The target was a DUF3783 domain-containing protein from Spirochaetaceae, with the sequence: MSESQKHLDNKVVILNGFSNEEIVKIMGEVKKLFDNPKELIFAKTTERSVQMKLTDLIEDISADHAYLQANPPNINKKSE

The starting binder was an antibody Fv, numbered sequentially along each chain: VH: EVQLVESGGGLVQPGGSLRLSCAASGLTISSNAMRWVRQAPGKGLEWVSLIYISGSTSYADSVKGRFIISRHNSKNILYLQMNSLRAEDTAVYFCARSESRLGLDVWGQGTAVTVSA VL: DIQLTQSPSFLSASVGDRVTITCRASQGIGIILAWYQQKPGRAPKLLIYAASNRPSGVPSRFSGSGSGTVFTLTISSLQPEDFATYYCQQTDYSRMTFGQGTKLEIK

Modelled complex:
Amino acid sequence: MSESQKHLDNKVVILNGFSNEEIVKIMGEVKKLFDNPKELIFAKTTERSVQMKLTDLIEDISADHAYLQANPPNINKKSE
Amino acid sequence: EVQLVESGGGLVQPGGSLRLSCAASGLTISSNAMRWVRQAPGKGLEWVSLIYISGSTSYADSVKGRFIISRHNSKNILYLQMNSLRAEDTAVYFCARSESRLGLDVWGQGTAVTVSA
Amino acid sequence: DIQLTQSPSFLSASVGDRVTITCRASQGIGIILAWYQQKPGRAPKLLIYAASNRPSGVPSRFSGSGSGTVFTLTISSLQPEDFATYYCQQTDYSRMTFGQGTKLEIK
């Protein structure tokens, strides 16, 4: 098993085509389904990300998530 | 404790080839996304290449088709094979760890490449 | 690729001054922006990540702010050791670009 496959154990939700208001609503409802909603990784698609291999996309967003969990930003900052 | 050391730079003629090495200690090359970044004399920083943990690669347009990033996982070494070198490739080449998209937190000291007739 | 434009390109200031360097992105990049300090003959050093976070060991006089397309690096009280060139940098998944740099000289 490659090192990159360890990120495939993460709980990832990829959102395409939703408005920002819809994304906030979806994230809110999905988080209610889990005891530890901070384990969830949400990502909105971009023109670049839709052309990536899924394993590389998940690697990038998972690395950001893990880094921010280990190095928390200020309270008022938007989380990824 | 974490260290990256580049080597393999030197003087080469246009059209020539050169392979740079980046030896790591205190981190595992295959467990990190790794990048090459270069800096021409008196100029700014320019991203060159990336290898993901998965092994997928990406290149700046200026080097695509001429440079090949690779790694030897058991030796813990990152490589940059540079072919068809041009004068504009003259730079100090740094390897760097890309722990996340948020910044490059570990850099080597660089190795100088001069491409000149 | 996403272009980053720094202003000013050159800055001369006195010890104790408050200085601000601006980085403008050609399109929105959220908070995926870093700042680096580079002294002559040395590798860059990460000063700020995620637009406003300071790594361990970076003096508190350095601060970053901004999101979207406009970002600033502020040095609240300039010290003699802050003579360096400063770069902003963004990451768009695999691709990465840097600003052209701001050279800071101390009077």

All structures and effects on binding were predicted computationally rather than measured.

The first round introduced light A50S, and predicted affinity remained about that of the starting design. The alanine, in CDR-L2, had made no steady contact with the target, and the serine only grazed target L68, so its hydroxyl apparently found little to do. Heavy L102 gained packing against target D64 without evident benefit. The starting design remained the parent, the best design so far.

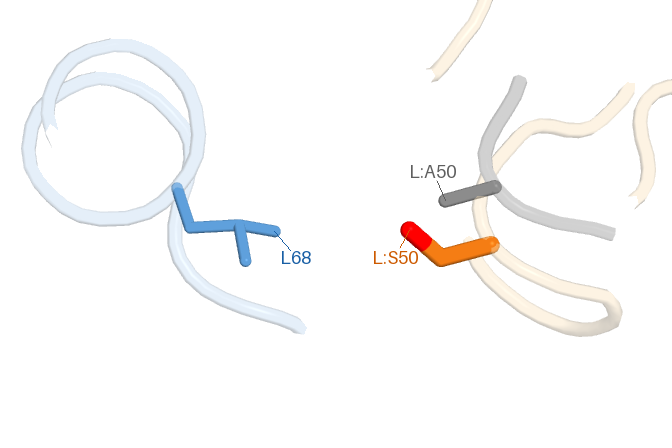
Light A50S beside target L68, with the old side chain in gray, the new one in orange and the target in blue. Throughout, dashed lines are the polar contacts of just the one model drawn; only those that persist from model to model count as bonds in the text.

Heavy S56L, in the second round, was expected to lower affinity sharply. This CDR-H2 serine had formed a hydrogen bond with target D56, whereas the leucine variant could not be placed reliably on the target. Setting a bulkier, nonpolar group against a carboxylate in place of a hydroxyl was the likely cause, and the replacement was discarded.

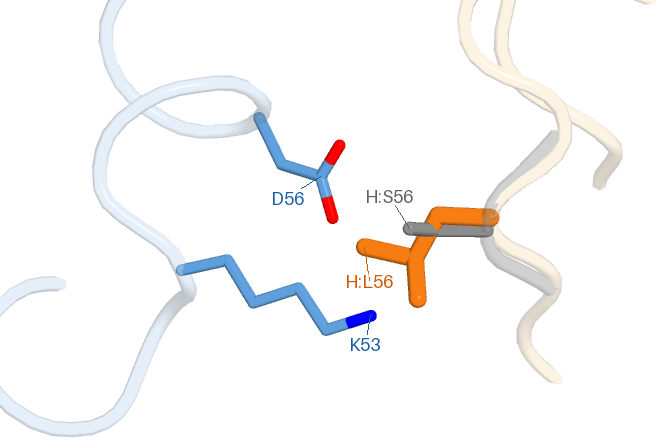
Heavy S56L, laid onto the parent's pose, with target K53 and D56.

Had the binder taken on heavy E99K and light I32L/N53V/R95L, the predicted result would have been a large loss of binding. In the parent, heavy E99 lay at the edge of target A63 and Y67, light N53 skirted the target loop from N71 to N74, light R95 rested against target R48, and light I32 had no stable contact. The variant yielded no dependable binding geometry, so no single replacement could be blamed, and none was kept.

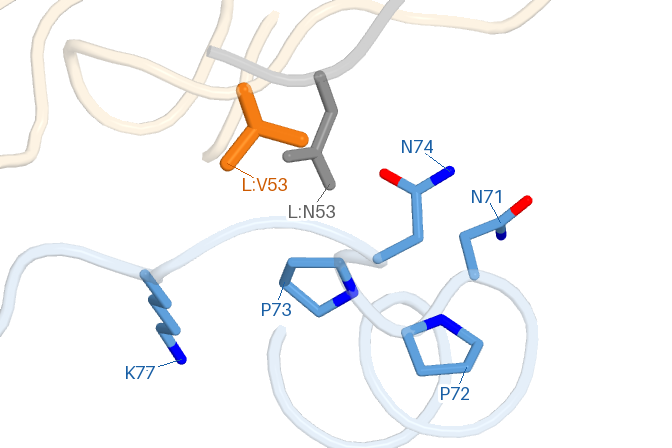
Light N53V with target N71, P72, P73, N74 and K77.

With heavy S31E and light T91S, predicted affinity fell below that of the parent. Heavy S31, in CDR-H1, had packed against target E3; the glutamate did not, and heavy I53 also lost touch with that residue. Repulsion between the glutamates was a plausible reason, although an indirect effect of light T91S, which had no steady contact before or after, could not be excluded. A new hydrogen bond from light Y49 to the backbone of target N71 did not compensate, and the parent stood.

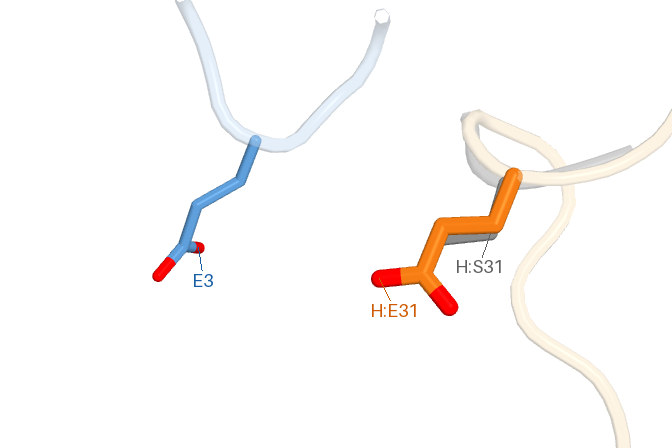
Heavy S31E with target E3.

In the fifth round, heavy E99R was expected to raise affinity. Where the CDR-H3 glutamate had merely brushed target A63 and Y67, the arginine packed against Y67, a helical residue. Its long side chain and flat guanidinium group probably suited the aromatic ring better than a carboxylate had. Heavy L102 also gained contact with target D64, while heavy I53 lost target E3. This variant became the parent.

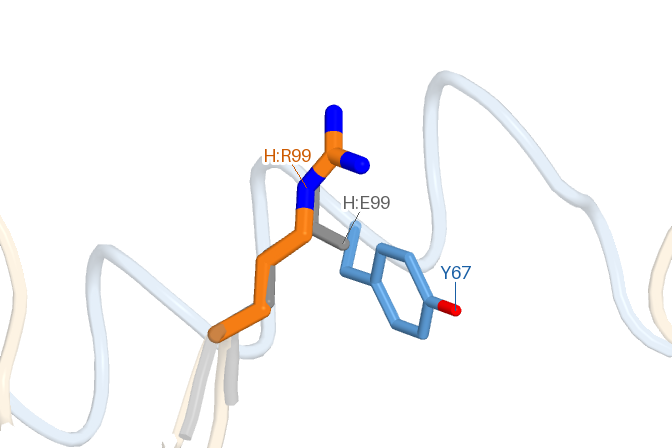
Heavy E99R with target Y67.

Adding heavy S100P and light N53A would, by prediction, have weakened binding greatly. Heavy S100 had lain against target A63, D64 and Y67; the proline exchanged Y67 for D60, and the binder shifted on the target. Light N53, which in this parent hydrogen-bonded to the backbone of target N71 and N74, kept only its packing against P73 as alanine, and light Y49 parted from target N71. Either a constrained CDR-H3 backbone or the lost polar contacts could have been responsible. Both replacements were dropped.

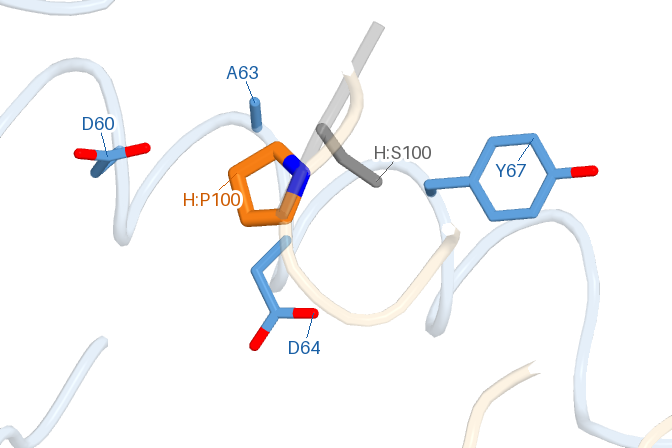
Heavy S100P with target D60, A63, D64 and Y67.

Modelled affinity was essentially retained with heavy I29V. Neither residue at this CDR-H1 position made lasting contact with the target, consistent with a conservative shortening away from the interface. The parent was left unchanged.

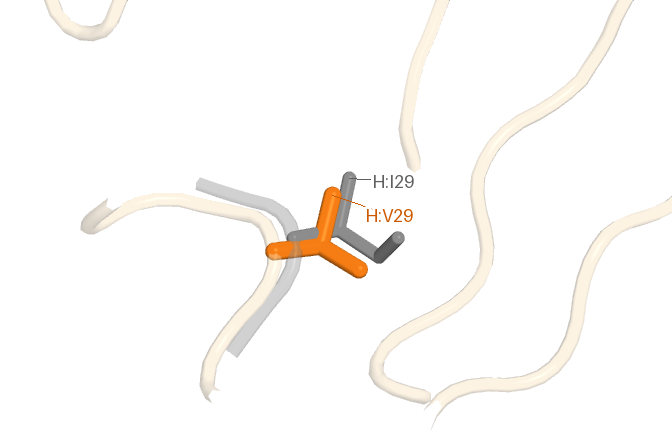
Heavy I29V, with no target residue near enough to be drawn.

Light N53R/R95V, in the eighth round, was predicted to increase affinity. In CDR-L2, the asparagine had hydrogen-bonded to the backbone of target N71 and N74; the longer arginine bonded to that of L68 and N71 and extended the packing from P73 to L68 and P72. In CDR-L3, valine preserved contact with target R48 while removing a positive charge beside it, presumably relieving repulsion. Heavy S100 gained a hydrogen bond to target D64, although light Y93 lost contact with target R48. The contributions of the replacements could not be separated, and both entered the parent.

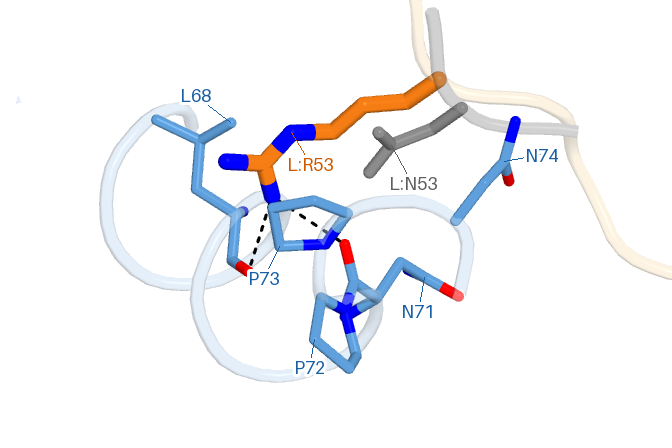
Light N53R with target L68, N71, P72, P73 and N74.

Had this parent acquired heavy I29V/L102F, the expected result would have been weaker binding. Heavy position 29 again lay off the interface. Heavy L102, in CDR-H3, had packed against target D64, Y67 and L68, but the phenylalanine missed Y67. Heavy S100 also lost its hydrogen bond and packing with target D64, and light Y49 its packing with target N71. The rigid ring seemed to fit these surroundings less well than leucine, and the pair was set aside.

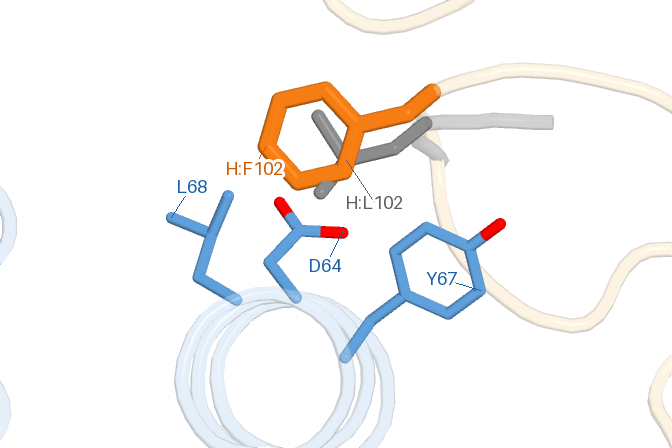
Heavy L102F with target D64, Y67 and L68.

For heavy S30N/S31P/S56T/R99W, computed affinity was diminished relative to the parent. Heavy N30 and P31 gave up the serines' marginal contact with target S4. Heavy T56 kept the hydrogen bond to target D56 and also bonded to K53, while heavy W99 covered target A70 as well as Y67. These local gains were perhaps outweighed by hydrogen bonds lost between the heavy S54 backbone and target E59, heavy S100 and target D64, and light R53 and the target L68 backbone. The set was not carried forward.

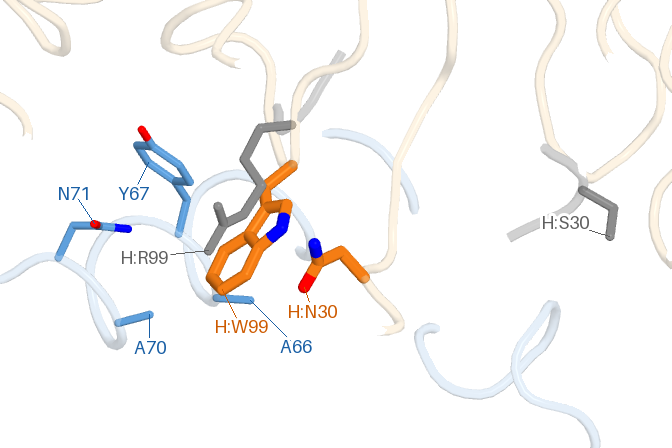
Heavy R99W and S30N, with target A66, Y67, A70 and N71.

Heavy L102F alone, in the eleventh round, was expected to reduce affinity. The phenylalanine again kept target D64 and L68 but lost Y67, and heavy S100 disengaged from target A63 and D64. This isolated the replacement as sufficient for a loss in this parent, probably because the larger ring disturbed the seating of CDR-H3 on the helix. Leucine was retained.

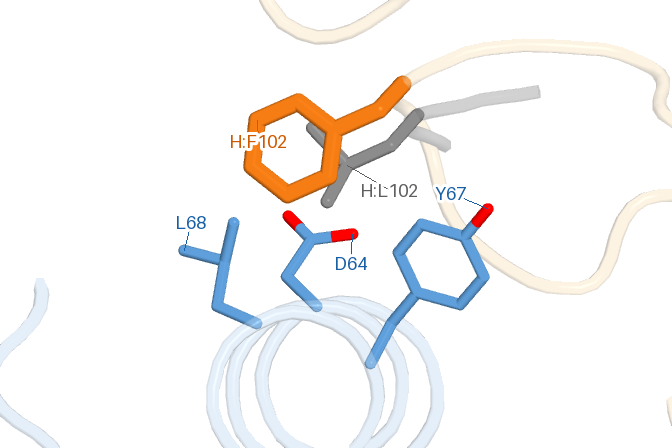
Heavy L102F as a single replacement, with target D64, Y67 and L68.

Combining heavy L102F with light P55H would have produced a predicted loss of binding. Unlike the proline, the CDR-L2 histidine reached target Y67, but only faintly. Heavy F102 still lacked the leucine's packing on that tyrosine, heavy S100 lost its hold on target D64, and light R53 no longer bonded to the backbone of target L68. The parent was kept.

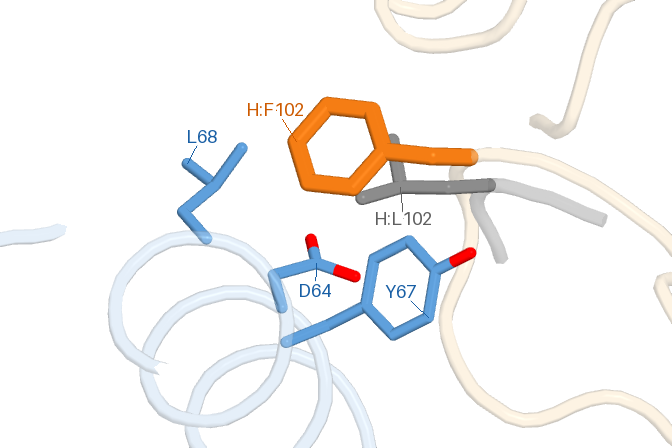
Heavy L102F in the twelfth round, with target D64, Y67 and L68.

With heavy G103A and light R54L, predicted affinity stayed near that of the parent. The added methyl group in CDR-H3 packed against target Y67, which the glycine had not engaged, while light position 54 had no steady contact as either residue. The contacts did not explain why the extra packing brought no gain, and the pair was not adopted.

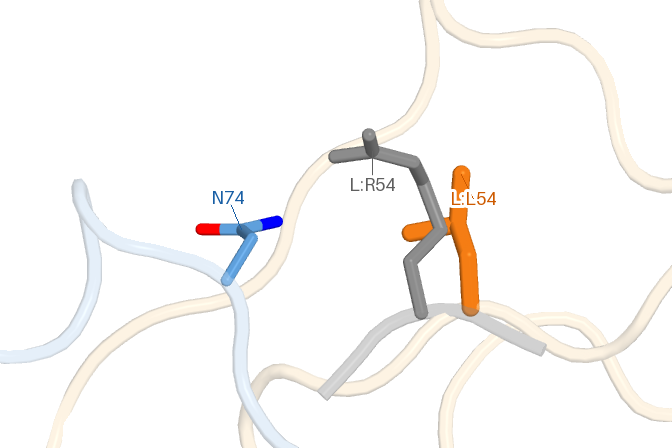
Light R54L with target N74.

Heavy T28K/L102F was expected to lower affinity. Neither threonine nor lysine at heavy position 28, in CDR-H1, engaged the target. The changes matched those of the phenylalanine alone, which suggested the same cause: heavy F102 missed target Y67, and heavy S100 came away from target A63 and D64. The variant was discarded.

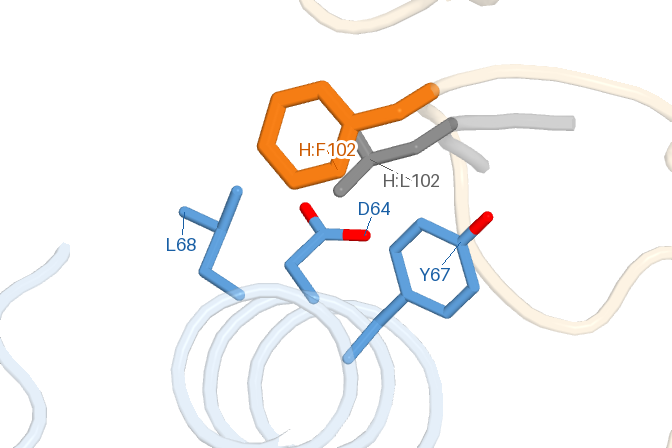
Heavy L102F in the fourteenth round, with target D64, Y67 and L68.

When the binder took on heavy L102F/G103A and light P55H/T91S, the predicted result was an improvement in binding. Heavy F102 now packed against target D64, Y67 and L68, as the leucine had, and heavy S100 kept its hydrogen bond to target D64. Heavy A103 and light H55 each came into slight contact with target Y67, while light S91 stayed off the interface. Since light H55 had not rescued the phenylalanine earlier, the adjacent alanine may have helped seat the ring, though its role was not separated from that of light S91. All four replacements were kept.

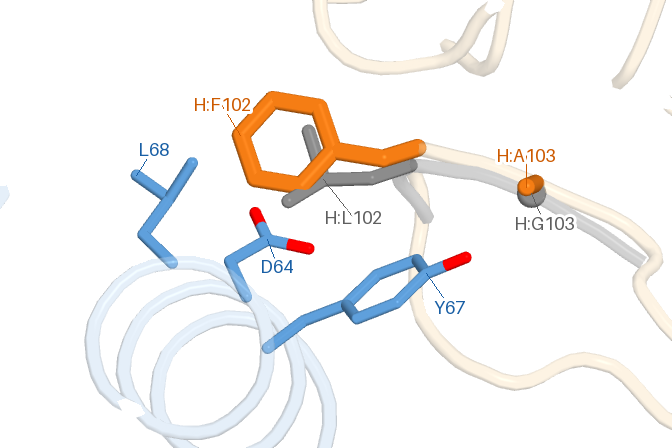
Heavy L102F/G103A with target D64, Y67 and L68.

This variant, carrying heavy E99R/L102F/G103A and light N53R/P55H/T91S/R95V, was the best overall, with a confidently modelled interface and far better predicted binding than the starting design. Its sequence was: VH: EVQLVESGGGLVQPGGSLRLSCAASGLTISSNAMRWVRQAPGKGLEWVSLIYISGSTSYADSVKGRFIISRHNSKNILYLQMNSLRAEDTAVYFCARSRSRFALDVWGQGTAVTVSA VL: DIQLTQSPSFLSASVGDRVTITCRASQGIGIILAWYQQKPGRAPKLLIYAASRRHSGVPSRFSGSGSGTVFTLTISSLQPEDFATYYCQQSDYSVMTFGQGTKLEIK

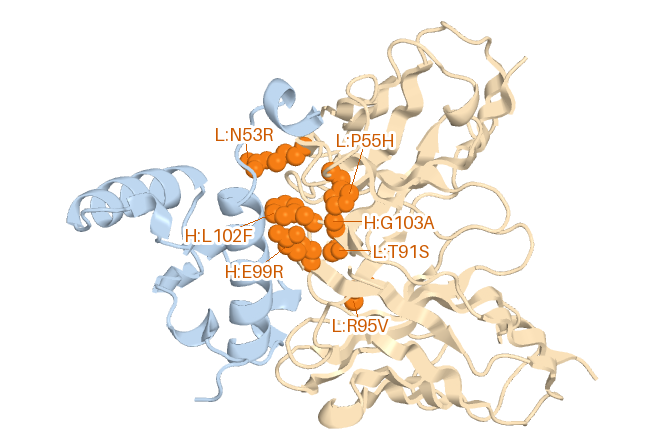
The final complex, with the target in pale blue, the binder in pale orange and side chains that differ from the start as orange spheres.

Taken together, the predictions favored a binder that met the target's acidic helical face with hydrogen-bond donors and positive charge: small hydroxyl residues at heavy 54 and 56 for target D56, heavy Y52 for target D60, and heavy S100 and R101 for target D64, with the backbone of heavy I53 and S54 holding target E59. Around target Y67 and L68 they favored close packing from arginine at heavy 99, tyrosine at light 49 and a hydrophobic residue at heavy 102, where phenylalanine surpassed leucine only in the company of heavy A103 and light H55 and S91.

In the light chain, the preferred designs paired a long donor at position 53, reaching the backbone of target L68 and N71, with an uncharged residue at position 95. Light D1 and D92 formed salt bridges with target R48, and aromatic light Y93 covered the patch around target M52, L57 and I61. The predictions argued against a bulky nonpolar residue at heavy 56 and against enlarging heavy 102 on its own. Less certainly, because they were changed only in combination, they disfavored glutamate at heavy 31, proline at heavy 100 and a positive charge beside target R48.